# An exposed strand of stromal cell-derived factor 2 and its minibinder

An isoleucine on an exposed strand marked the centre of this site on mouse stromal cell-derived factor 2. A 63-residue minibinder laid its N-terminal loop along that strand and gathered hydrophobic side chains around the isoleucine. All structures and binding effects described here were predicted by computation, and none was measured at the bench.

Target sequence: SNMAVVTCGSVVKLLNTRHNVRLHSHDVRYGSGSGQQSVTGVTSVDDSNSYWRIRGKTATVCERGTPIKCGQPIRLTHINTGRNLHSHHFTSPLSGNQEVSAFGEEGEGDYLDDWTVLCNGPYWVRDGEVRFKHSSTDVLLSVTGEQYGRPISGQKEVHGMAQPSQNNYWKAMEGIFMKPSELLRAEVHHAEL

Starting binder: MVEFILDSDDLDKLDDEEYEMFLEIMREGLREIAENGDDVDDEEFDRFMRRLERAVREILRRR

Folding the sequences together gives this model.
């Protein structure tokens, strides 16, 4: 059977393919905008703060091992801090695009944590390019190259942008991948043919 | 450099509570690595991966 799909409950790194950075967060707040936990892009493959748990959208449970459909809204919960990838109409520090932050406590936040997975599906597949559209404000998770200075020199700003471009493609290639059930694997395989 | 991929059949055998136990072990390991600084060499990462694989087996064995 084909084991290439990305599933609920998986814990993944997310690679921005144009800028070769992985989505990162740690317990450092923005000094402007929302004041919430910062989200950045890092170049280190071994970075321990780049792991995100894939969950269903706010107020739902997506059963562990369920394949994620293109067009499905999800939450991404930062493993080390328990805060969810989040956005609101705040201005990002460097580019002036829409701020992307990490929000909540112990995996619980609000509906601004929902991100719609955009891909050429039916399913989000490992090593397949996807976009993450903020479900409430329609911006796409993006990197455009702006870098922070000291003390986090070399980390790149992650923000939301309305226009699709090469700057908003991401891949899941690393992490803990929960396999779908044998019945679901057969259905996924058929849909990929 | 070794990319971390864990998709073994043993993971699929964990129930939801056991998977949460496993994720807590992963989180503890990741936080320890983060406390040691920005650099992680291949051997340190290999030890972390083996620690997670053992954790899955130990959780299953305790049933």
């Amino acid at each position: 059977s084909n084991m290439a799909v990305v599933t609920c409950g998986s814990v993944v790194k997310l690679l921005n393919t144009r800028h070769n950075v992985r989505l990162h967060s740690h317990d450092v707040r923005y000094g402007s905008g929302s004041g919430q936990q910062s989200v950045t892009g890092v170049t280190s493959v071994d970075d321990s703060n780049s792991y995100w748990r894939i969950r269903g959208k706010t107020a739902t449970v997506c059963e562990r091992g369920t394949p994620i459909k293109c067009g499905q809204p999800i939450r991404l919960t930062h493993i080390n801090t328990g805060r969810n990838l989040h956005s609101h109409h705040f201005t990002s520090p460097l580019s002036g695009n829409q701020e992307v932050s990490a929000f909540g406590e112990e995996g619980e936040g609000d509906y601004l944590d929902d991100w719609t997975v955009l891909c050429n599906g039916p399913y989000w597949v490992r090593d397949g390019e996807v976009r993450f559209k903020h479900s409430s404000t329609d911006v796409l998770l993006s990197v455009t190259g702006e870098q922070y200075g000291r003390p986090i020199s070399g980390q790149k700003e992650v923000h939301g942008m309305a226009q699709p471009s090469q700057n908003n493609y991401w891949k899941a290639m690393e992490g803990i991948f929960m396999k779908p059930s044998e019945l679901l694997r057969a259905e996924v395989h058929h849909a990929e043919l | 450099m070794v990319e971390f991929i864990l998709d073994s059949d043993d993971l699929d055998k964990l129930d939801d509570e056991e998977y949460e136990m496993f994720l807590e072990i992963m989180r503890e390991g990741l936080r320890e690595i983060a406390e040691n600084g920005d650099d992680v060499d291949d051997e340190e990462f290999d030890r972390f991966m083996r620690r997670l694989e053992r954790a899955v087996r130990e959780i299953l064995r305790r049933r």

The isoleucine was target I176, surrounded by binder F4, L6, L11, F22 and M26. The binder's second helix ran from target R64, past R53 and Y51, to S48. Each round applied swaps to the baseline, meaning the best binder so far, and was judged against it.

## The strand and its charged rim

In round 1, L6S+D15Y+M26V was computed to be strongly unfavorable. Binder S6 still touched target I176 but lacked leucine's backbone hydrogen bonds to G175 and F177. The short V26 no longer reached target V11 or Y51, while Y15, like the aspartate before it, only grazed target R64. Weaker strand pairing and thinner packing probably contributed.

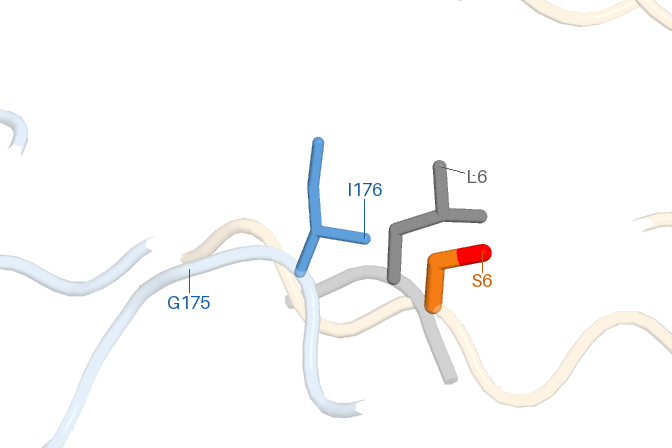
L6S is shown near target G175 and I176, with the old side chain gray, the new one orange and target residues blue. Each close-up shows one of several predicted models, with close polar atoms joined by dashes; the description keeps to bonds found in a majority of the models.

Round 2, L6F+D7E+E20D, was also computed to be highly unfavorable. Binder F6 preserved the strand pairing, and E7 and D20 kept the salt bridges to target R126 and R53, respectively. Hydrogen bonds from binder positions 7 and 12 to target K179 disappeared, as did packing by binder L11 and L23, but no single swap could be blamed.

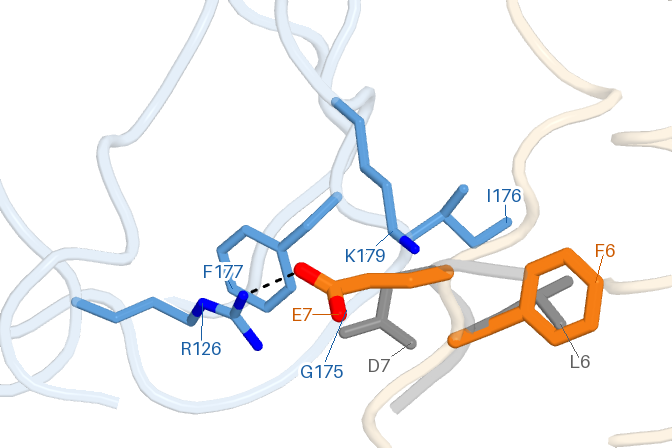
D7E and L6F are shown with target R126, G175, I176, F177 and K179.

D12L alone, in round 3, was computed to be unfavorable. The aspartate in binder helix 1 had bonded to the backbone of target K179 and formed a salt bridge with R185. Leucine lay against target M178 and K179, apparently too little compensation in this setting, where binder D7 also lost its bridge to target R126.

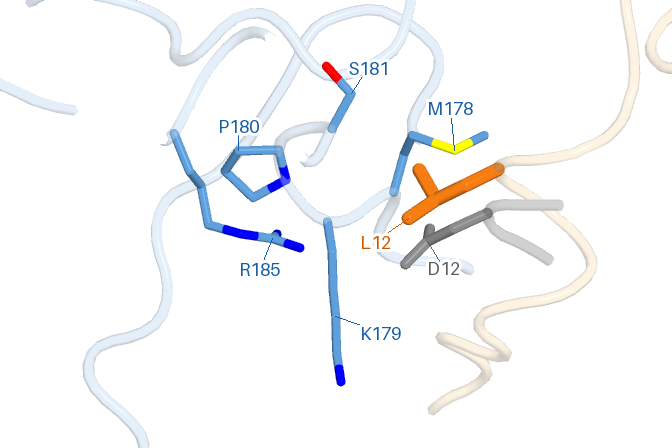
D12L is shown with target M178, K179, P180, S181 and R185.

Round 4 combined D7E+D15T+R27K and was computed to be roughly neutral. Binder E7 retained the bridge to target R126, and T15 gained a backbone hydrogen bond to target R64. Binder K27 rested on target I79 and N80 without arginine's hydrogen bond to I79. Gains and losses seemed to cancel, and the swaps were not kept.

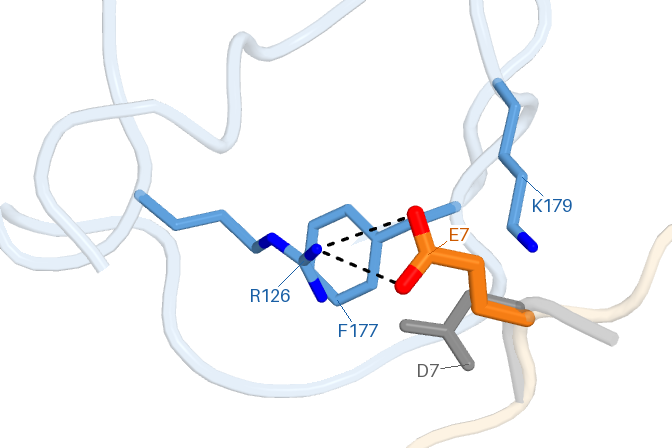
D7E is shown with target R126, F177 and K179.

For L6Y+Y19L+R27G, in round 5, the computed effect was strongly unfavorable. Binder L6 had paired with the strand, while Y19 and R27 had hydrogen-bonded to the target backbone at G9 and I79. Neither leucine nor glycine can supply such side-chain bonds, but the variant could not be placed reliably, so its contacts were unknown.

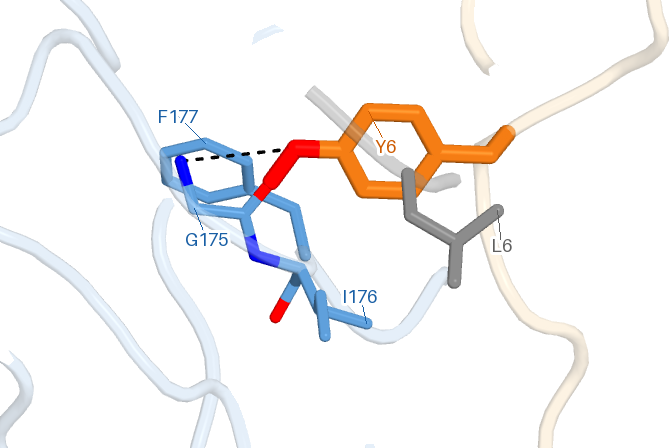
L6Y is shown with target G175, I176 and F177.

## The face of helix 2 and its flanks

Round 6, L11M+M26F+A34S, was computed to make little difference. Binder position 11 shifted from target I176 to M178, F26 exchanged target V11 for I79 while keeping Y51 and I176, and S34 hydrogen-bonded to target S48. Binder R27 and L30 lost hydrogen bonds. The hydrophobic patch appeared to have room for a ring, but the baseline stayed unchanged.

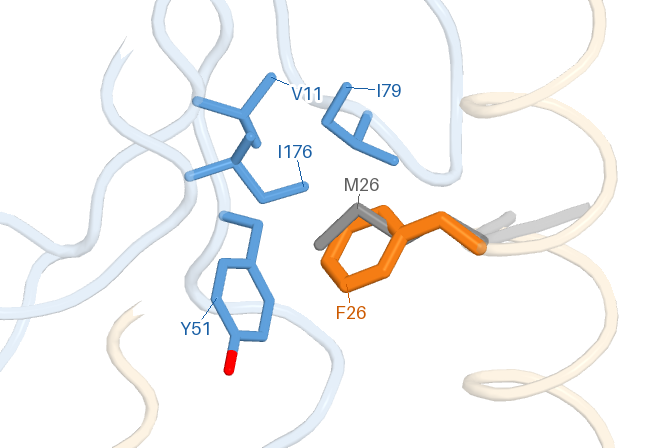
M26F is shown among target V11, Y51, I79 and I176.

I33L was likewise computed to be neutral in round 7 and was set aside. The binder's isoleucine had leaned on target S48, which leucine scarcely reached. Hydrogen bonds from binder R27 and L30 again vanished, suggesting that these contacts contributed little.

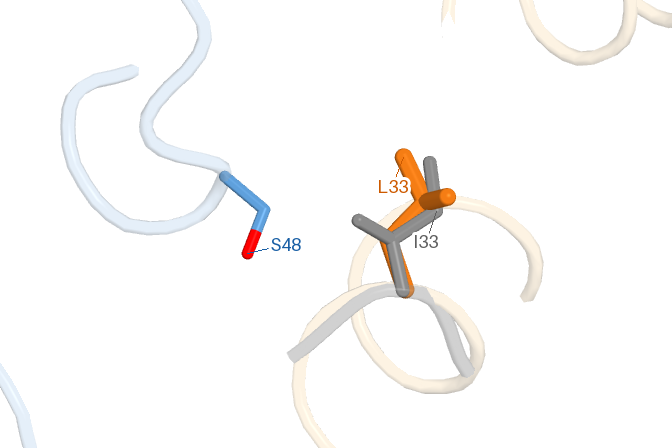
I33L is shown beside target S48.

In round 8, D12M+Y19Q+V40E was computed to be very unfavorable. Binder D12 had engaged target K179 and R185, Y19 had lain against target R64 and M178, and V40 had touched target D46. No dependable pose emerged. Losing the aromatic ring, losing a salt bridge and placing an acid beside D46 were all plausible costs.

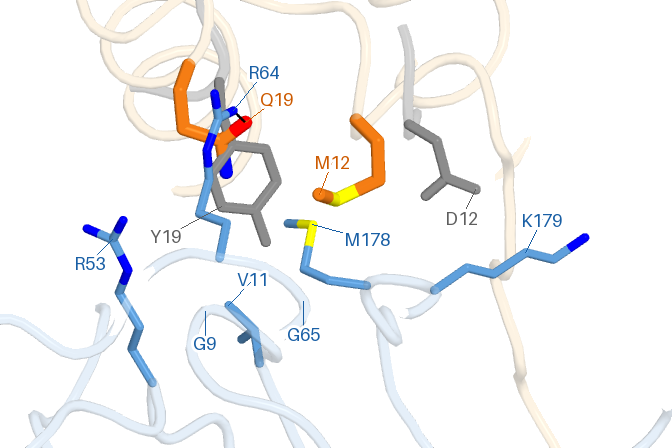
Y19Q and D12M are shown with target G9, V11, R53, R64, G65, M178 and K179.

## The N-terminal loop

Round 9 introduced M1R, which was computed to be favorable and entered the baseline. Methionine had touched target V45 and D46, whereas arginine kept only V45. Elsewhere, binder E3 reached target M173, and binder A34 gained a backbone hydrogen bond to target S48. A positive charge may have suited the neighbourhood of target D46 and E174, although no salt bridge appeared in this round.

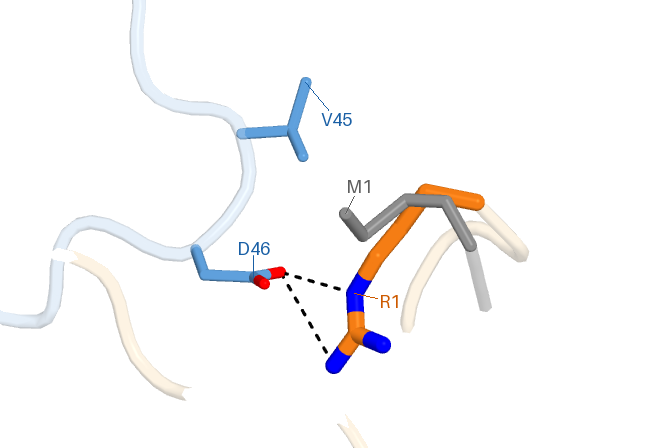
M1R is shown with target V45 and D46.

Against that baseline, E3H+E20D+R31S was computed to be strongly unfavorable in round 10. Binder H3 replaced a like-charge approach to target E174 with a hydrogen bond, and D20 still paired with target R53. However, the short S31 lost arginine's bond to target N80, and binder F4, D7 and D12 each lost some packing. These mixed changes did not clearly explain so large a decline.

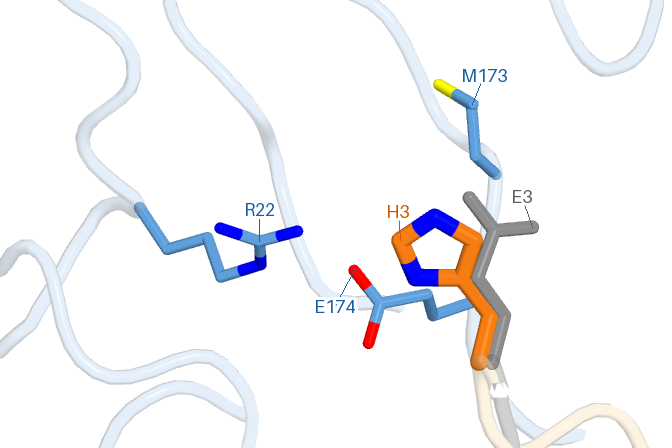
E3H is shown with target R22, M173 and E174.

Round 11, F4N+Y19H+F22V, was computed to be sharply unfavorable. Binder F4 had covered target Y51, G175 and I176, F22 had also met I176, and Y19 had spanned target G9, R64 and M178. With smaller or more polar replacements, the binder's position became uncertain, possibly because so much nonpolar surface went at once.

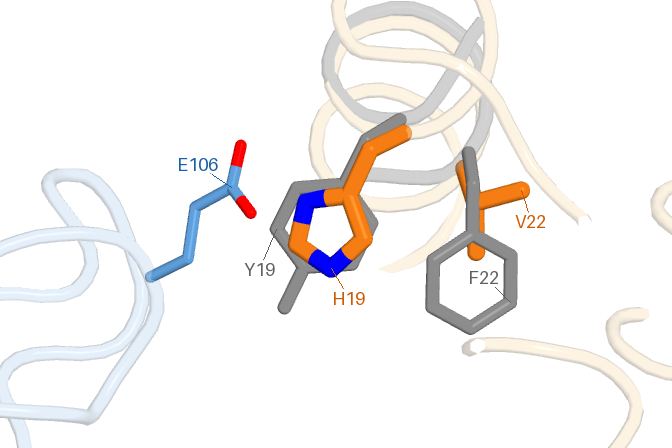
Y19H and F22V are shown with target E106, with the old binder laid onto the new pose.

The computed effect of L6F+D7E+R57K in round 12 was also very unfavorable. Binder F6 maintained the strand pairing, and E7 held target R126 but let go of K179. Binder L11 left target I176, as in round 2. Neither residue at binder position 57, in helix 3, made lasting contact with the target. The size of the penalty was not evident from these contacts.

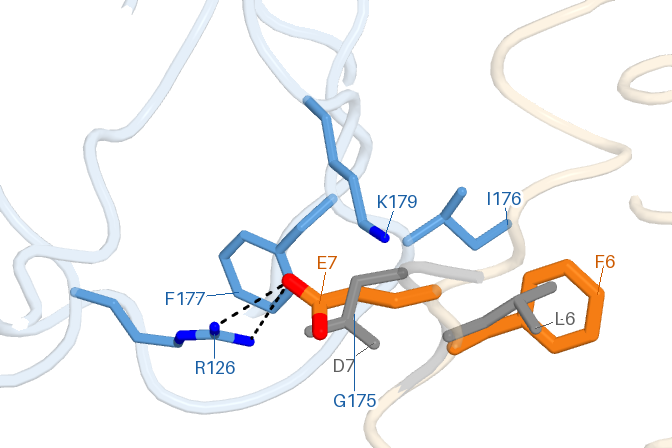
L6F and D7E are shown with target R126, G175, I176, F177 and K179.

## Helix 1 and its neighbours

In round 13, D7E+D12L+D15T was computed to be favorable, and all three swaps were carried forward. Binder L12 traded aspartate's polar contacts for packing against target M178 and S181. Binder T15 made a backbone hydrogen bond to target R64, and E7 bridged to target R126. That bridge had been lost with D12L alone, so the longer glutamate may have helped accommodate leucine, although the swaps' shares could not be separated.

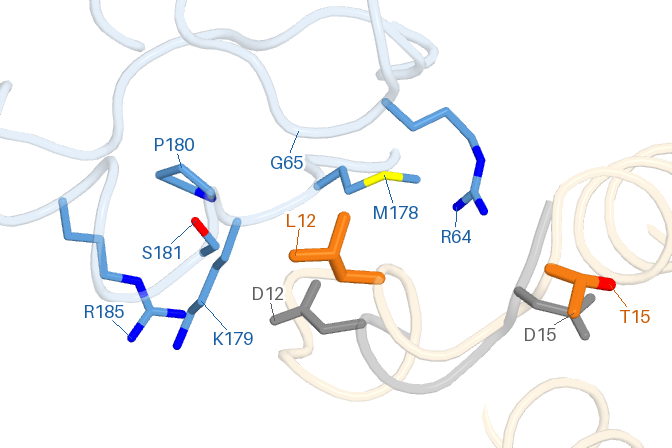
D12L and D15T are shown with target R64, G65, M178, K179, P180, S181 and R185.

Round 14 brought L6F+D9P+M26F, which was computed to be favorable and became the baseline. Binder F6 kept the strand pairing and its contact with target I176, while F26 lay against target Y51, I79 and I176. Binder P9 gave up a salt bridge, by then with target R185, and binder D38 gained a hydrogen bond to target S48. The phenylalanines may have filled the space around I176 better together. Context evidently mattered, since L6F had appeared in two strongly unfavorable combinations and M26F in a neutral one.

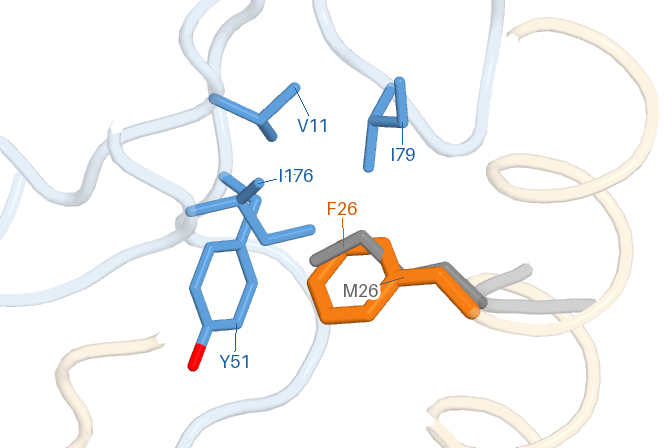
M26F is shown with target V11, Y51, I79 and I176.

## The arginine flank and the central patch

E20Q, in round 15, was computed to be about neutral and was not retained. Binder E20 had formed a salt bridge with target R53, which the uncharged glutamine merely brushed. The bridge therefore seemed dispensable, as ion pairs competing with water often are.

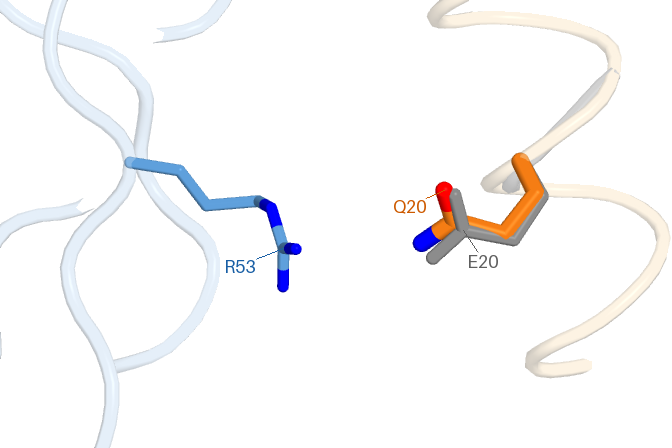
E20Q is shown beside target R53.

In round 16, L14W+Y19L+A34T was computed to be highly unfavorable. Binder L14 had made a backbone hydrogen bond to target R64, and A34 had hardly met target S48. Binder Y19 had both packed against the target and bonded to its G9, a double role that leucine cannot fill. No trustworthy pose remained, as with every replacement of Y19, though other swaps always accompanied it.

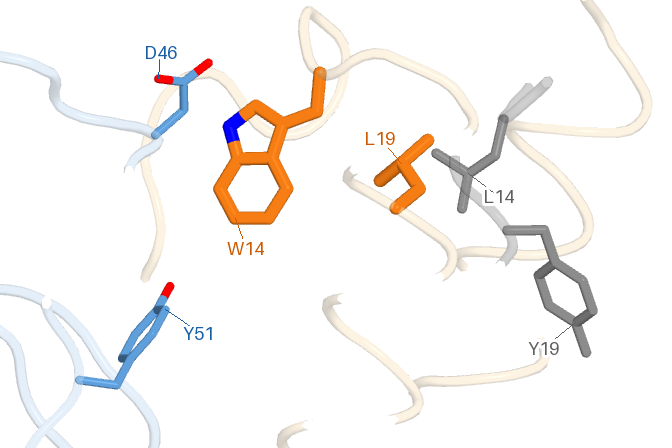
Y19L and L14W are shown with target D46 and Y51, with the old binder laid onto the new pose.

Round 17, F4S+R27W+D38L, had a strongly unfavorable computed effect. Binder S4 preserved the backbone bond to target G175 but lost the ring's packing across Y51 and E174 to I176. Binder W27 still touched target I79, whereas L38 left target D47 and S48, and binder R1 lost the salt bridges it had acquired with target D46 and E174. Backbone pairing at position 4 apparently could not offset these losses.

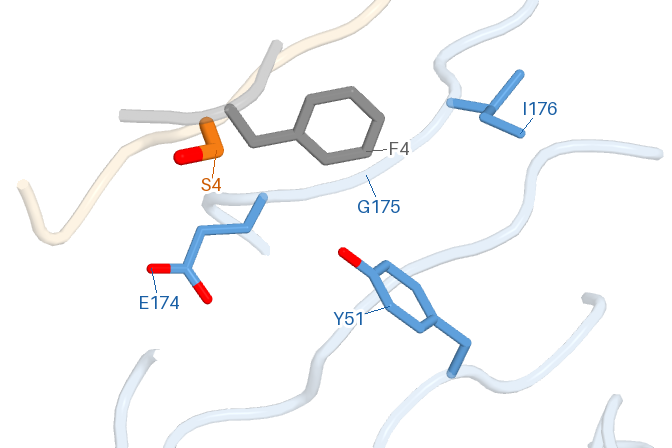
F4S is shown with target Y51, E174, G175 and I176.

F4H+L23E+F26Y was computed to be very unfavorable in round 18. Binder F4 and F26 had shared target Y51 and I176, and L23 had rested against target R53. Every replacement added polarity to a nonpolar contact, a plausible cost, but the resulting pose was too uncertain to interpret.

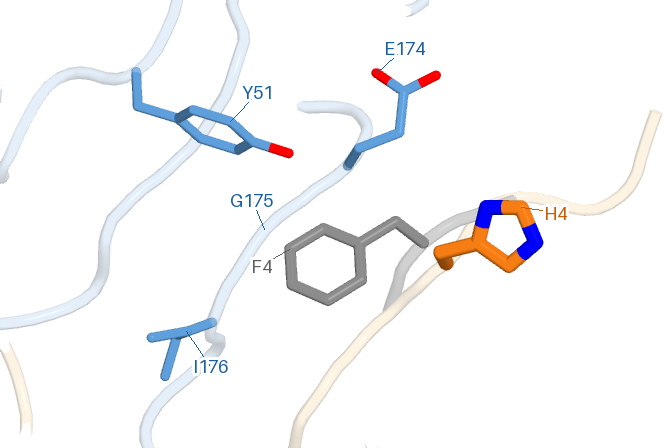
F4H is shown with target Y51, E174, G175 and I176.

## The interface as a whole

The best design came from round 14 and carried M1R+L6F+D7E+D9P+D12L+D15T+M26F. It was computed to be far more favorable than the start, with a confidently predicted interface.

Final binder: RVEFIFESPDLLKLTDEEYEMFLEIFREGLREIAENGDDVDDEEFDRFMRRLERAVREILRRR

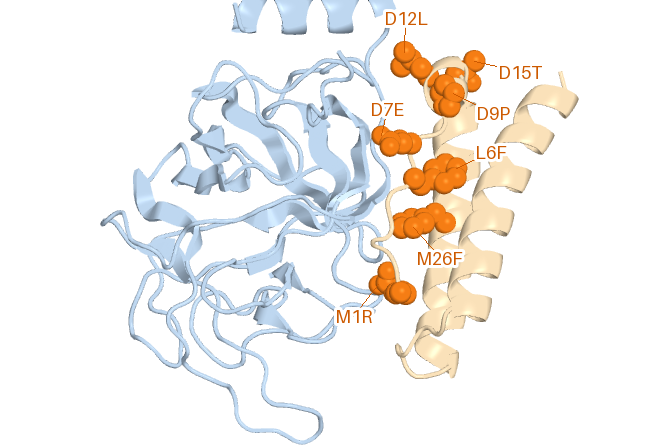
The final complex is shown with the target pale blue, the binder pale orange and side chains that differ from the start as orange spheres.

The predictions favored a binder that paired its backbone with target G175 and F177 and enclosed I176 in large nonpolar side chains, here phenylalanines at binder positions 4, 6, 22 and 26. They also favored keeping binder Y19, whose ring and hydroxyl suited the junction of target G9, R64 and M178. At the rim, they preferred arginine at binder position 1, near target D46 and E174. As a set, they favored binder E7 facing target R126, L12 against target M178 and T15 beside target R64.

Binder positions 20 and 33 tolerated glutamine and leucine, respectively. The predictions disfavored D12L on its own, combinations that replaced Y19, and combinations that put small or more polar residues into the cluster around target I176.